# A nanobody against a DjlA domain protein from Cytophaga

A tryptophan on a helix sits amid the site studied here, with nonpolar and charged side chains around it. It belongs to the target, a co-chaperone DjlA N-terminal domain-containing protein from Cytophaga, and the binder is a nanobody of 113 residues. All structures and binding changes described here are computed predictions, and none has been measured.

Target sequence: MLTLFATKKTQTHKSHIMNLVQLAKADGKISKSESGLLIKIGERNGVSAEEVFEMVDASDDFFYKKPETDEQRFDQLYDLVEMMRIDGEVSPKEVAYTIGIAEKMGIRKAVAWILIQSIVEGQSLGKSRKALKHKAAEYLFI

Starting nanobody: QVQLQESGGGLVQAGGSLRLSCAASGNTEYFAHVGWYRQAPGKEREFVAAIDGDDDTAYADSVKGRFTISRDNAKNTVYLQMNSLKPEDTAVYYCASYLFRYWGQGTQVTVSS

Backbone model:
């Protein structure tokens, strides 16, 4: 009973971390800053540093479980944007890759693009995740 | 980098139509995902419509059914066809690409009663 509920929540959190790992690996080896961010996001999601390192080295034999709510989709997309931007400059390839991950999470491509732009602008302006999540509700119903 | 230029704005009576264009020059990798935004005097900029690199589209509720965004890749141009215009559509319209890094200069749309 508790194992089933914990397994579903754990699978969603591990799926999120795997998306972040795939994004970090998109241009080759994961940098030190990317590894640090992966570990921090892992800790917030109940995924240990050891599990994160295993995901970095592993093949794709992991069952993916996408987020079930728009709030979860936003929170996961926010972390993906943070990862995309951690090394400074963002290439068109990284934007396209992040949009592809968002689509796998259940966000239409045009909507993902709007949300990514809003998150990038908001992070640059120092707005909180909570403020940006509240604003994003206006875009998610379009 | 890419440069964006809007055109097609003007004065039109309510119920009329306009077609805005956003033409890109330079590195068109930065023009794959394009959005139209508008800003009326004293108001915050608001989203109007977007088109992605695979031609998926999204619209603000206030313009759904009246506005259509489209793309002509041969001309590196994105269009906003605006039908059934209302006075509340009056604003400066901007196209933007690449994480709000590239903006056009804006084109004024004025809808009179």
């Amino acid at each position: 009973m508790l194992t089933l509920f914990a397994t579903k929540k754990t699978q969603t959190h591990k799926s999120h971390i795997m998306n972040l790992v795939q994004l970090a690996k998109a241009d080759g080896k994961i940098s030190k800053s990317e590894s640090g961010l992966l570990i921090k996001i892992g800790e917030r999601n109940g995924v240990s540093a050891e599990e994160v390192f295993e995901m970095v080295d592993a093949s794709d034999d992991f069952f993916y479980k996408k987020p079930e709510t728009d709030e979860q989709r936003f929170d996961q997309l926010y972390d993906l944007v943070e990862m995309m931007r951690i090394d400074g400059e963002v290439s068109p390839k990284e934007v396209a890759y992040t949009i592809g991950i968002a689509e796998k999470m259940g966000i239409r491509k045009a909507v993902a693009w709007i949300l990514i732009q809003s998150i990038v602008e908001g992070q640059s302006l120092g707005k909180s995740r909570k403020a940006l999540k509240h604003k994003a509700a206006e875009y998610l119903f379009i | 980098q890419v440069q964006l230029q809007e055109s097609g704005g003007g004065l039109v009576q309510a119920g009329g139509s306009l077609r805005l264009s956003c033409a890109a020059s330079g590195n068109t990798e930065y023009f794959a995902h394009v959005g139209w935004y508008r800003q009326a005097p004293g108001k915050e900029r608001e989203f109007v419509a977007a088109i992605d690199g695979d031609d998926d589209t999204a619209y603000a509720d206030s313009v759904k059914g009246r506005f259509t965004i489209s793309r002509d890749n041969a001309k590196n141009t994105v269009y906003l066809q605006m039908n059934s215009l209302k006075p509340e559509d009056t604003a400066v319209y901007y196209c933007a690409s690449y994480l709000f890094r590239y903006w056009g200069q804006g084109t004024q749309v004025t809808v009179s009663s």

Residues are numbered sequentially along each chain, without an antibody numbering scheme. The tryptophan is the target's W113. Substitutions are always in the binder, and each mutant is made from, and compared with, the best design so far.

## CDR3 and the surroundings of W113

What does F100G do, given that this CDR3 phenylalanine packs against the target's Q117 and E121? Predicted binding is stronger, and the mutant becomes the best design so far. Glycine gives up the packing but hydrogen-bonds to Q117 through its backbone, while the binder's L99 reaches the target's I116. Extra flexibility may help the loop settle.

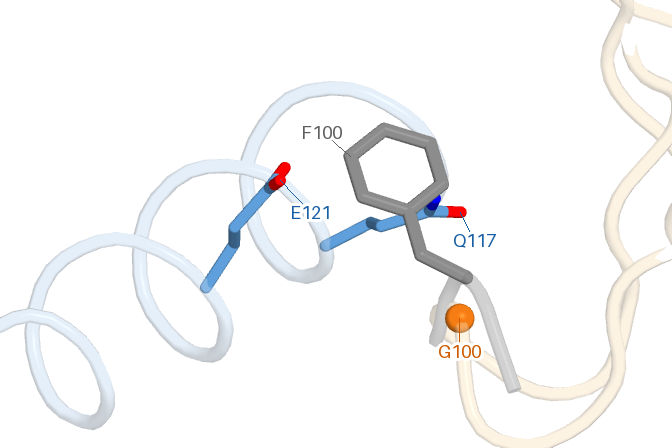
F100G beside the target's Q117 and E121, with the old side chain in gray, the new one in orange and target residues in blue. In every panel, a dashed line is a polar contact in that particular model; the text follows the consensus of the predictions, so the two can differ.

How does D52E/Y98H fare, when D52 in CDR2 lies against the target's K109, and Y98 in CDR3 hydrogen-bonds to the backbone of target V90 and S91 and touches P92 and V95? The prediction hardly moves, so the pair is not kept. E52 adds contact with A110, and H98 retains the bond to V90. Elsewhere, the binder's D56 gains hydrogen bonds as its D54 loses a salt bridge, so gains and losses may cancel.

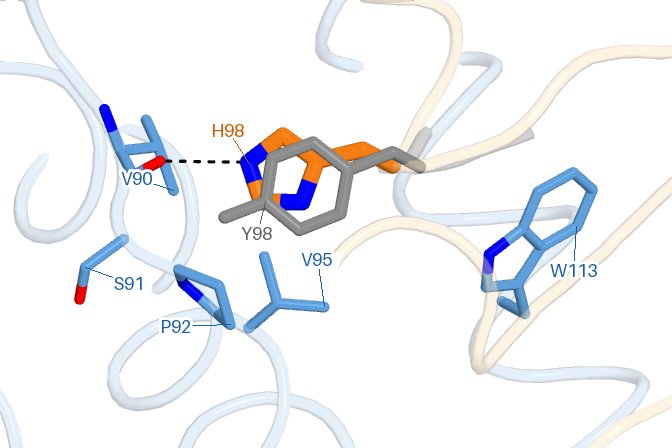
Y98H with the target's V90, S91, P92, V95 and W113.

And H33N/D52E/Y98H, which repeats that pair and also replaces a CDR1 histidine that touches the target's K109 and W113 and hydrogen-bonds to the latter? The calculation favors it, and all three substitutions are carried forward. N33 simply rests against W113. Since the other two were neutral together, H33N makes the difference in this setting, perhaps because a smaller side chain fits more easily beside the tryptophan.

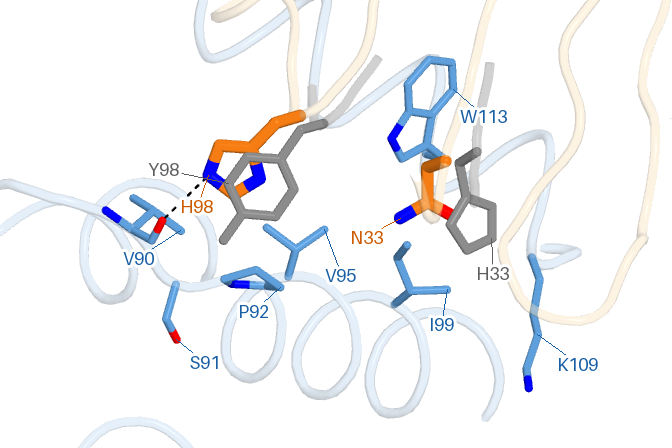
Y98H and H33N near the target's V90, P92, K109 and W113.

What follows from G35H/R101E, where G35 in CDR1 only grazes the target's W113 and R101 in CDR3 forms a salt bridge with its E89? The predicted effect is strongly negative, and no reliable binding arrangement emerges. Histidine may crowd the tryptophan, and glutamate may be repelled by E89, but the two effects cannot be separated.

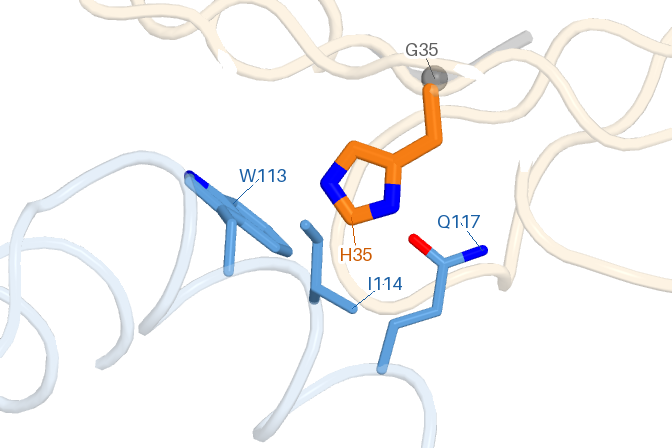
G35H near the target's W113, I114 and Q117.

What about E52T/G100F, with E52 lying against the target's K109 and A110, and G100 in faint contact with its Q117? Predicted binding strengthens, making this the best design so far. T52 keeps the same partners, F100 packs on Q117 and E121, and the backbones of both L99 and F100 bond to Q117. Removing this phenylalanine was favored earlier, so either its value depends on its surroundings or threonine supplies the gain.

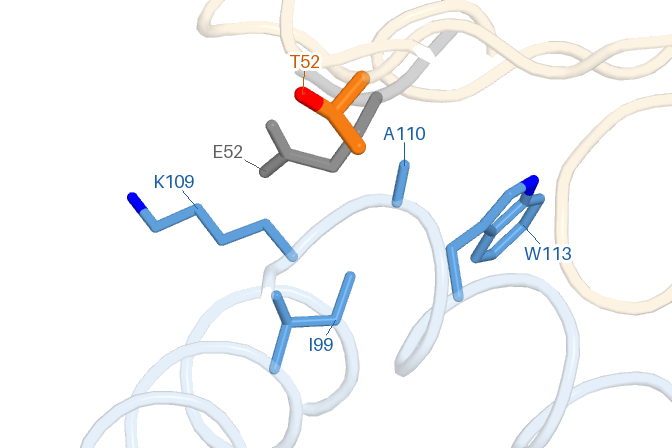
E52T among the target's I99, K109, A110 and W113.

## CDR2 and CDR1 at either side of the site

How does the interface respond to T52D/D56N, when T52 contacts the target's K109 and A110, and D56 forms a salt bridge with R108, bonds to the backbone of K109 and A110 and packs on A110? It is heavily disfavored by the calculation, which cannot place the nanobody with confidence. Asparagine removes the charge facing R108, but position 52 changes too, and the cause remains open.

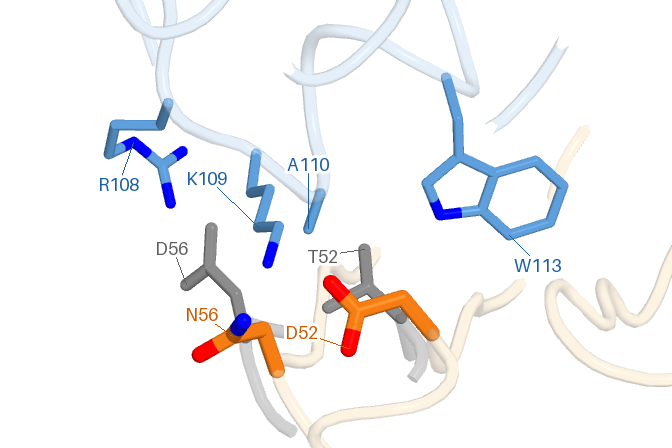
D56N and T52D beside the target's R108, K109, A110 and W113.

Where does Y30H/T57L lead, given that Y30 in CDR1 rests on the target's P92 and the backbone of T57 in CDR2 bonds to its R108? Predicted binding is much weaker. Both new residues keep those contacts, but the binder's E29, Y37 and D54 lose interactions with P92, Q117 and K109, respectively. Such scattered losses suggest a shifted fit, without showing which substitution causes it.

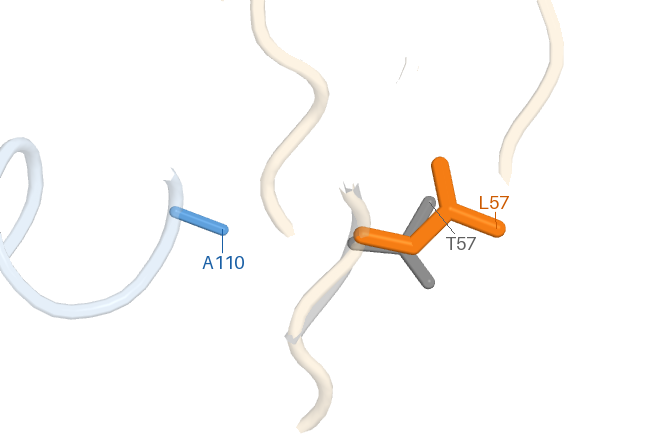
T57L near the target's A110.

What happens with Y30L/D56W, which replaces the tyrosine on the target's P92 and the aspartate bonded to its R108, K109 and A110? The predicted effect is again strongly negative, with no dependable model of the complex. Tryptophan may be too bulky for the aspartate's place, though losing the ring at position 30 could also matter.

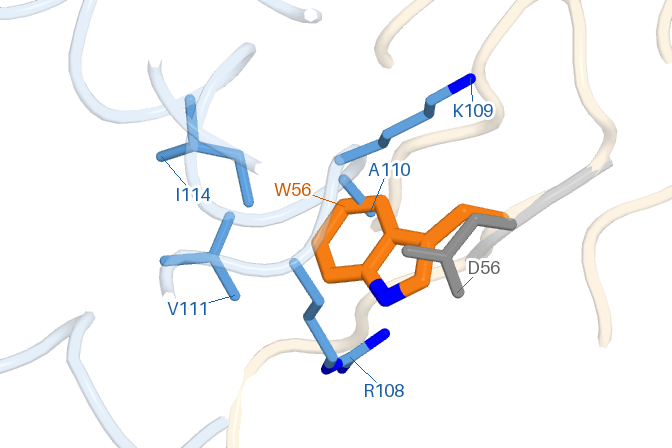
D56W, laid onto the earlier design's pose, near the target's R108, K109, A110, V111 and I114.

## The nonpolar patch and the R108–A110 stretch

What is the effect of L99V/F100I, where L99 packs on the target's V90, V95, W113 and V120, F100 packs on Q117 and E121, and both backbones bond to Q117? The calculation is essentially indifferent, and the substitutions are left behind. V99 touches M84, V95 and V120, while I100 preserves the phenylalanine's contacts. Branched nonpolar side chains appear able to cover this surface comparably.

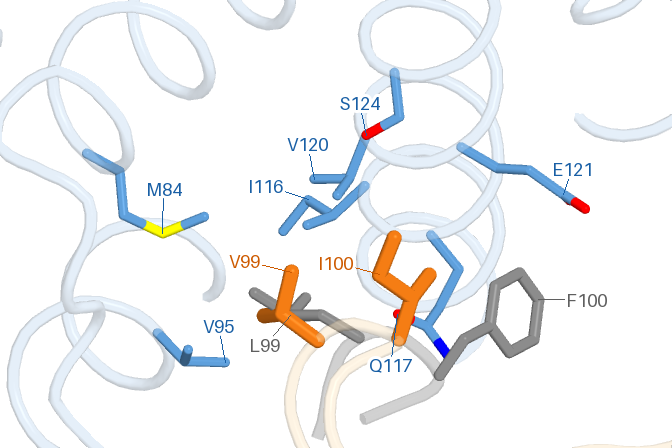
L99V and F100I with the target's M84, V95, Q117, V120 and E121.

How about D56A/Y59E in CDR2, replacing the partner of the target's R108 and a tyrosine that just brushes its I142? Predicted binding stays about level, and the best design so far stands. A56 only skims K109 and A110, and E59 remains marginal. Unless E59 somehow compensates, the salt bridge and hydrogen bonds of D56 are dispensable, so lost charge alone is an unlikely explanation for the T52D/D56N result.

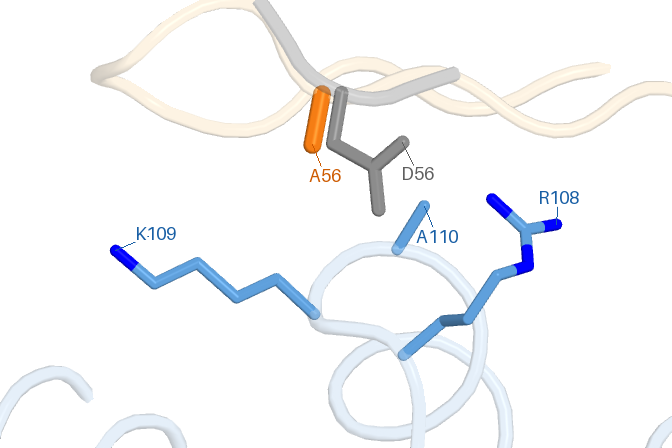
D56A beside the target's R108, K109 and A110.

What comes of A50I/T52E/D54Q in CDR2, when A50 touches the target's I114, T52 touches K109 and A110, and D54 forms a salt bridge with K109? The calculation strongly disfavors it. I50 and E52 both reach W113, Q54 loses steady contact, and the binder's H98 leaves the target's V90, S91 and P92. Added bulk near the tryptophan may tilt the nanobody away from that loop, although no single substitution can be blamed.

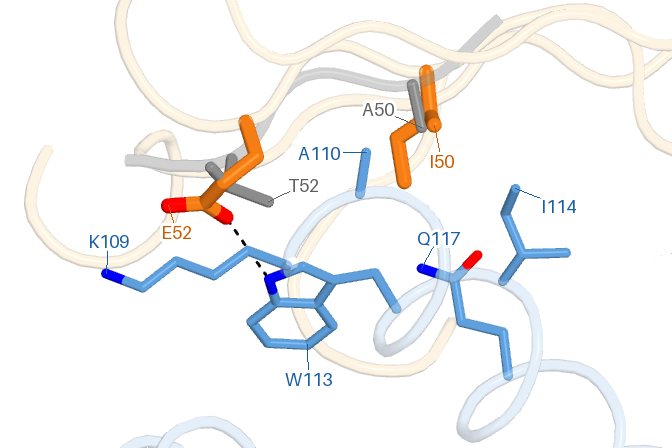
T52E and A50I near the target's K109, A110, W113 and I114.

What does D54E/T57I do to the salt bridge between D54 and the target's K109, and to the bond from T57's backbone to R108? The predicted effect is negligible, and neither substitution is adopted. Both interactions survive, although the binder's Y37 and F100 lose hydrogen bonds to Q117. Glutamate retains the charge, and a backbone bond need not depend on threonine's hydroxyl.

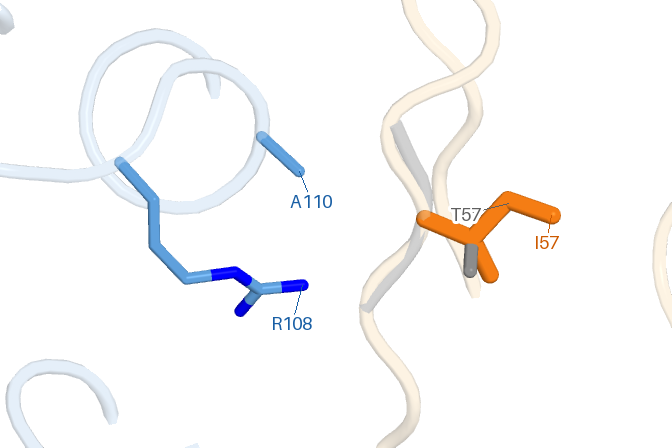
T57I beside the target's R108 and A110.

How does L99F fare alone, at the leucine that packs on the target's V90, V95, W113 and V120? Predicted binding is weaker. The ring reaches M84 and I116 but no longer packs on W113, and the backbone bonds from positions 99 and 100 to Q117 disappear. With valine tolerated here alongside F100I, the likely problem is size or shape: touching more of the target does not ensure a better fit.

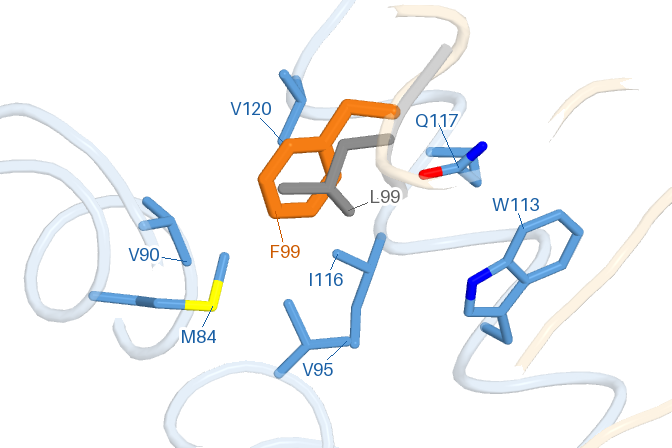
L99F among the target's M84, V90, V95, W113, I116, Q117 and V120.

## The rim of the site and the contacts around Q117 and R108

What results from E29D/D55G, where E29 in CDR1 touches the target's P92 and D55 in CDR2 has no steady partner? The calculation sees little difference, so the design stays as it is. D29 still meets P92, and G55 remains out of contact. The backbone bonds from L99 and F100 to Q117 vanish here too, so their loss alone probably does not explain L99F.

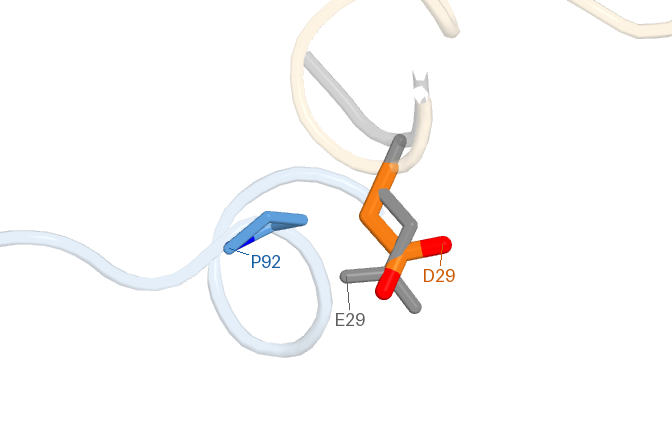
E29D next to the target's P92.

And D54S/Y59F, which alters the aspartate paired with the target's K109 and the tyrosine at the edge of its I142? Predicted binding is about unchanged, and this pair is also set aside. S54 has only slight contact with K109, and F59 stays peripheral. The salt bridge seems to contribute little, as is common where water competes for charged groups.

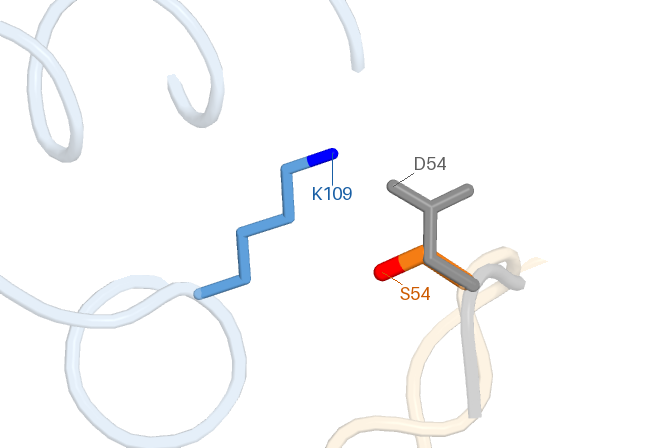
D54S beside the target's K109.

How is S97F/F100R received, given that S97 in CDR3 scarcely meets the target's W113 and Q117, while F100 packs on Q117 and E121? Predicted binding is far weaker. R100 forms a salt bridge with E121 but loses the phenylalanine's contacts with Q117, and F97 lies against P92. The binder's E29 and Y37 also lose their partners, suggesting a rearranged interface.

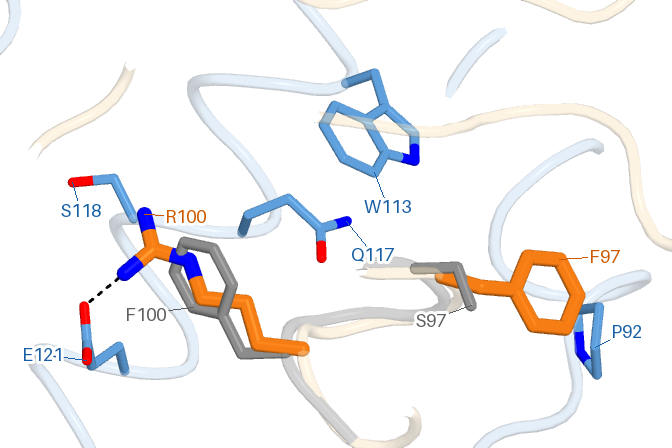
F100R and S97F near the target's P92, W113, Q117 and E121.

What does S97F do by itself, at that serine on the fringe of the target's W113 and Q117? It has no clear predicted effect and is not retained. F97 makes as little contact as serine did. This points to F100R, at least in combination with S97F, as the source of the previous loss. A long, charged side chain may disturb a position where glycine, isoleucine and phenylalanine are all accommodated.

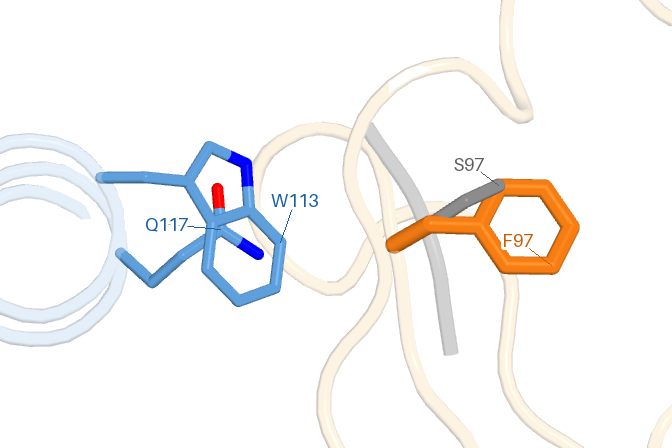
S97F near the target's W113 and Q117.

What about D56M alone, at the aspartate that pairs with the target's R108 and bonds to the backbone of K109 and A110? The predicted effect is negative. Methionine merely packs against K109. Alanine also gave up the polar contacts, with no evident penalty alongside Y59E, so the longer side chain is the more likely difficulty.

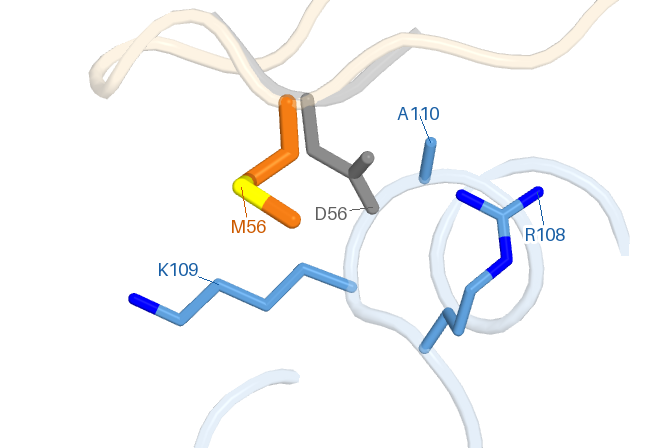
D56M beside the target's R108, K109 and A110.

## What the predictions favor at this site

The best design overall comes from the E52T/G100F mutant and differs from the start by H33N/D52T/Y98H. Its predicted binding is far stronger than that of the starting nanobody, and its modelled interface is moderately confident.

Final nanobody: QVQLQESGGGLVQAGGSLRLSCAASGNTEYFANVGWYRQAPGKEREFVAAITGDDDTAYADSVKGRFTISRDNAKNTVYLQMNSLKPEDTAVYYCASHLFRYWGQGTQVTVSS

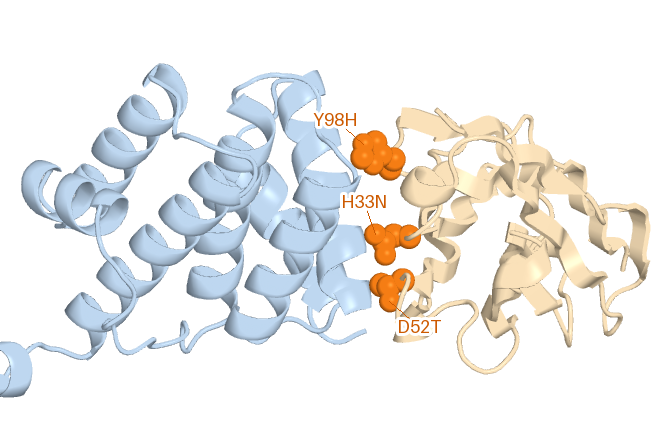
The whole final complex, with the target in pale blue, the binder in pale orange and side chains that differ from the start as orange spheres.

Around the target's W113, the predictions favor compact binder residues: N33 on the tryptophan, A50 on I114 and T52 against K109 and A110. In CDR3, they favor H98 along the target's V90–P92 stretch, a medium-sized aliphatic residue at 99 for the V95/V120 patch, and an uncharged residue such as phenylalanine or isoleucine at 100. The framework residues Y37, R45 and F47 meet the target's Q117, E121 and I114/Y139, respectively, but were never varied.

Binder position 56 appears to need a short side chain, aspartate or alanine, more than a charge, while 54, 55 and 59 look permissive. The predictions argue against phenylalanine at 99, methionine at 56 and, at least beside F97, arginine at 100. Enlarging positions 35 or 50, replacing Y30, reversing the charge of R101 and putting asparagine or tryptophan at 56 also call for caution, although each was seen only in a strongly disfavored combination.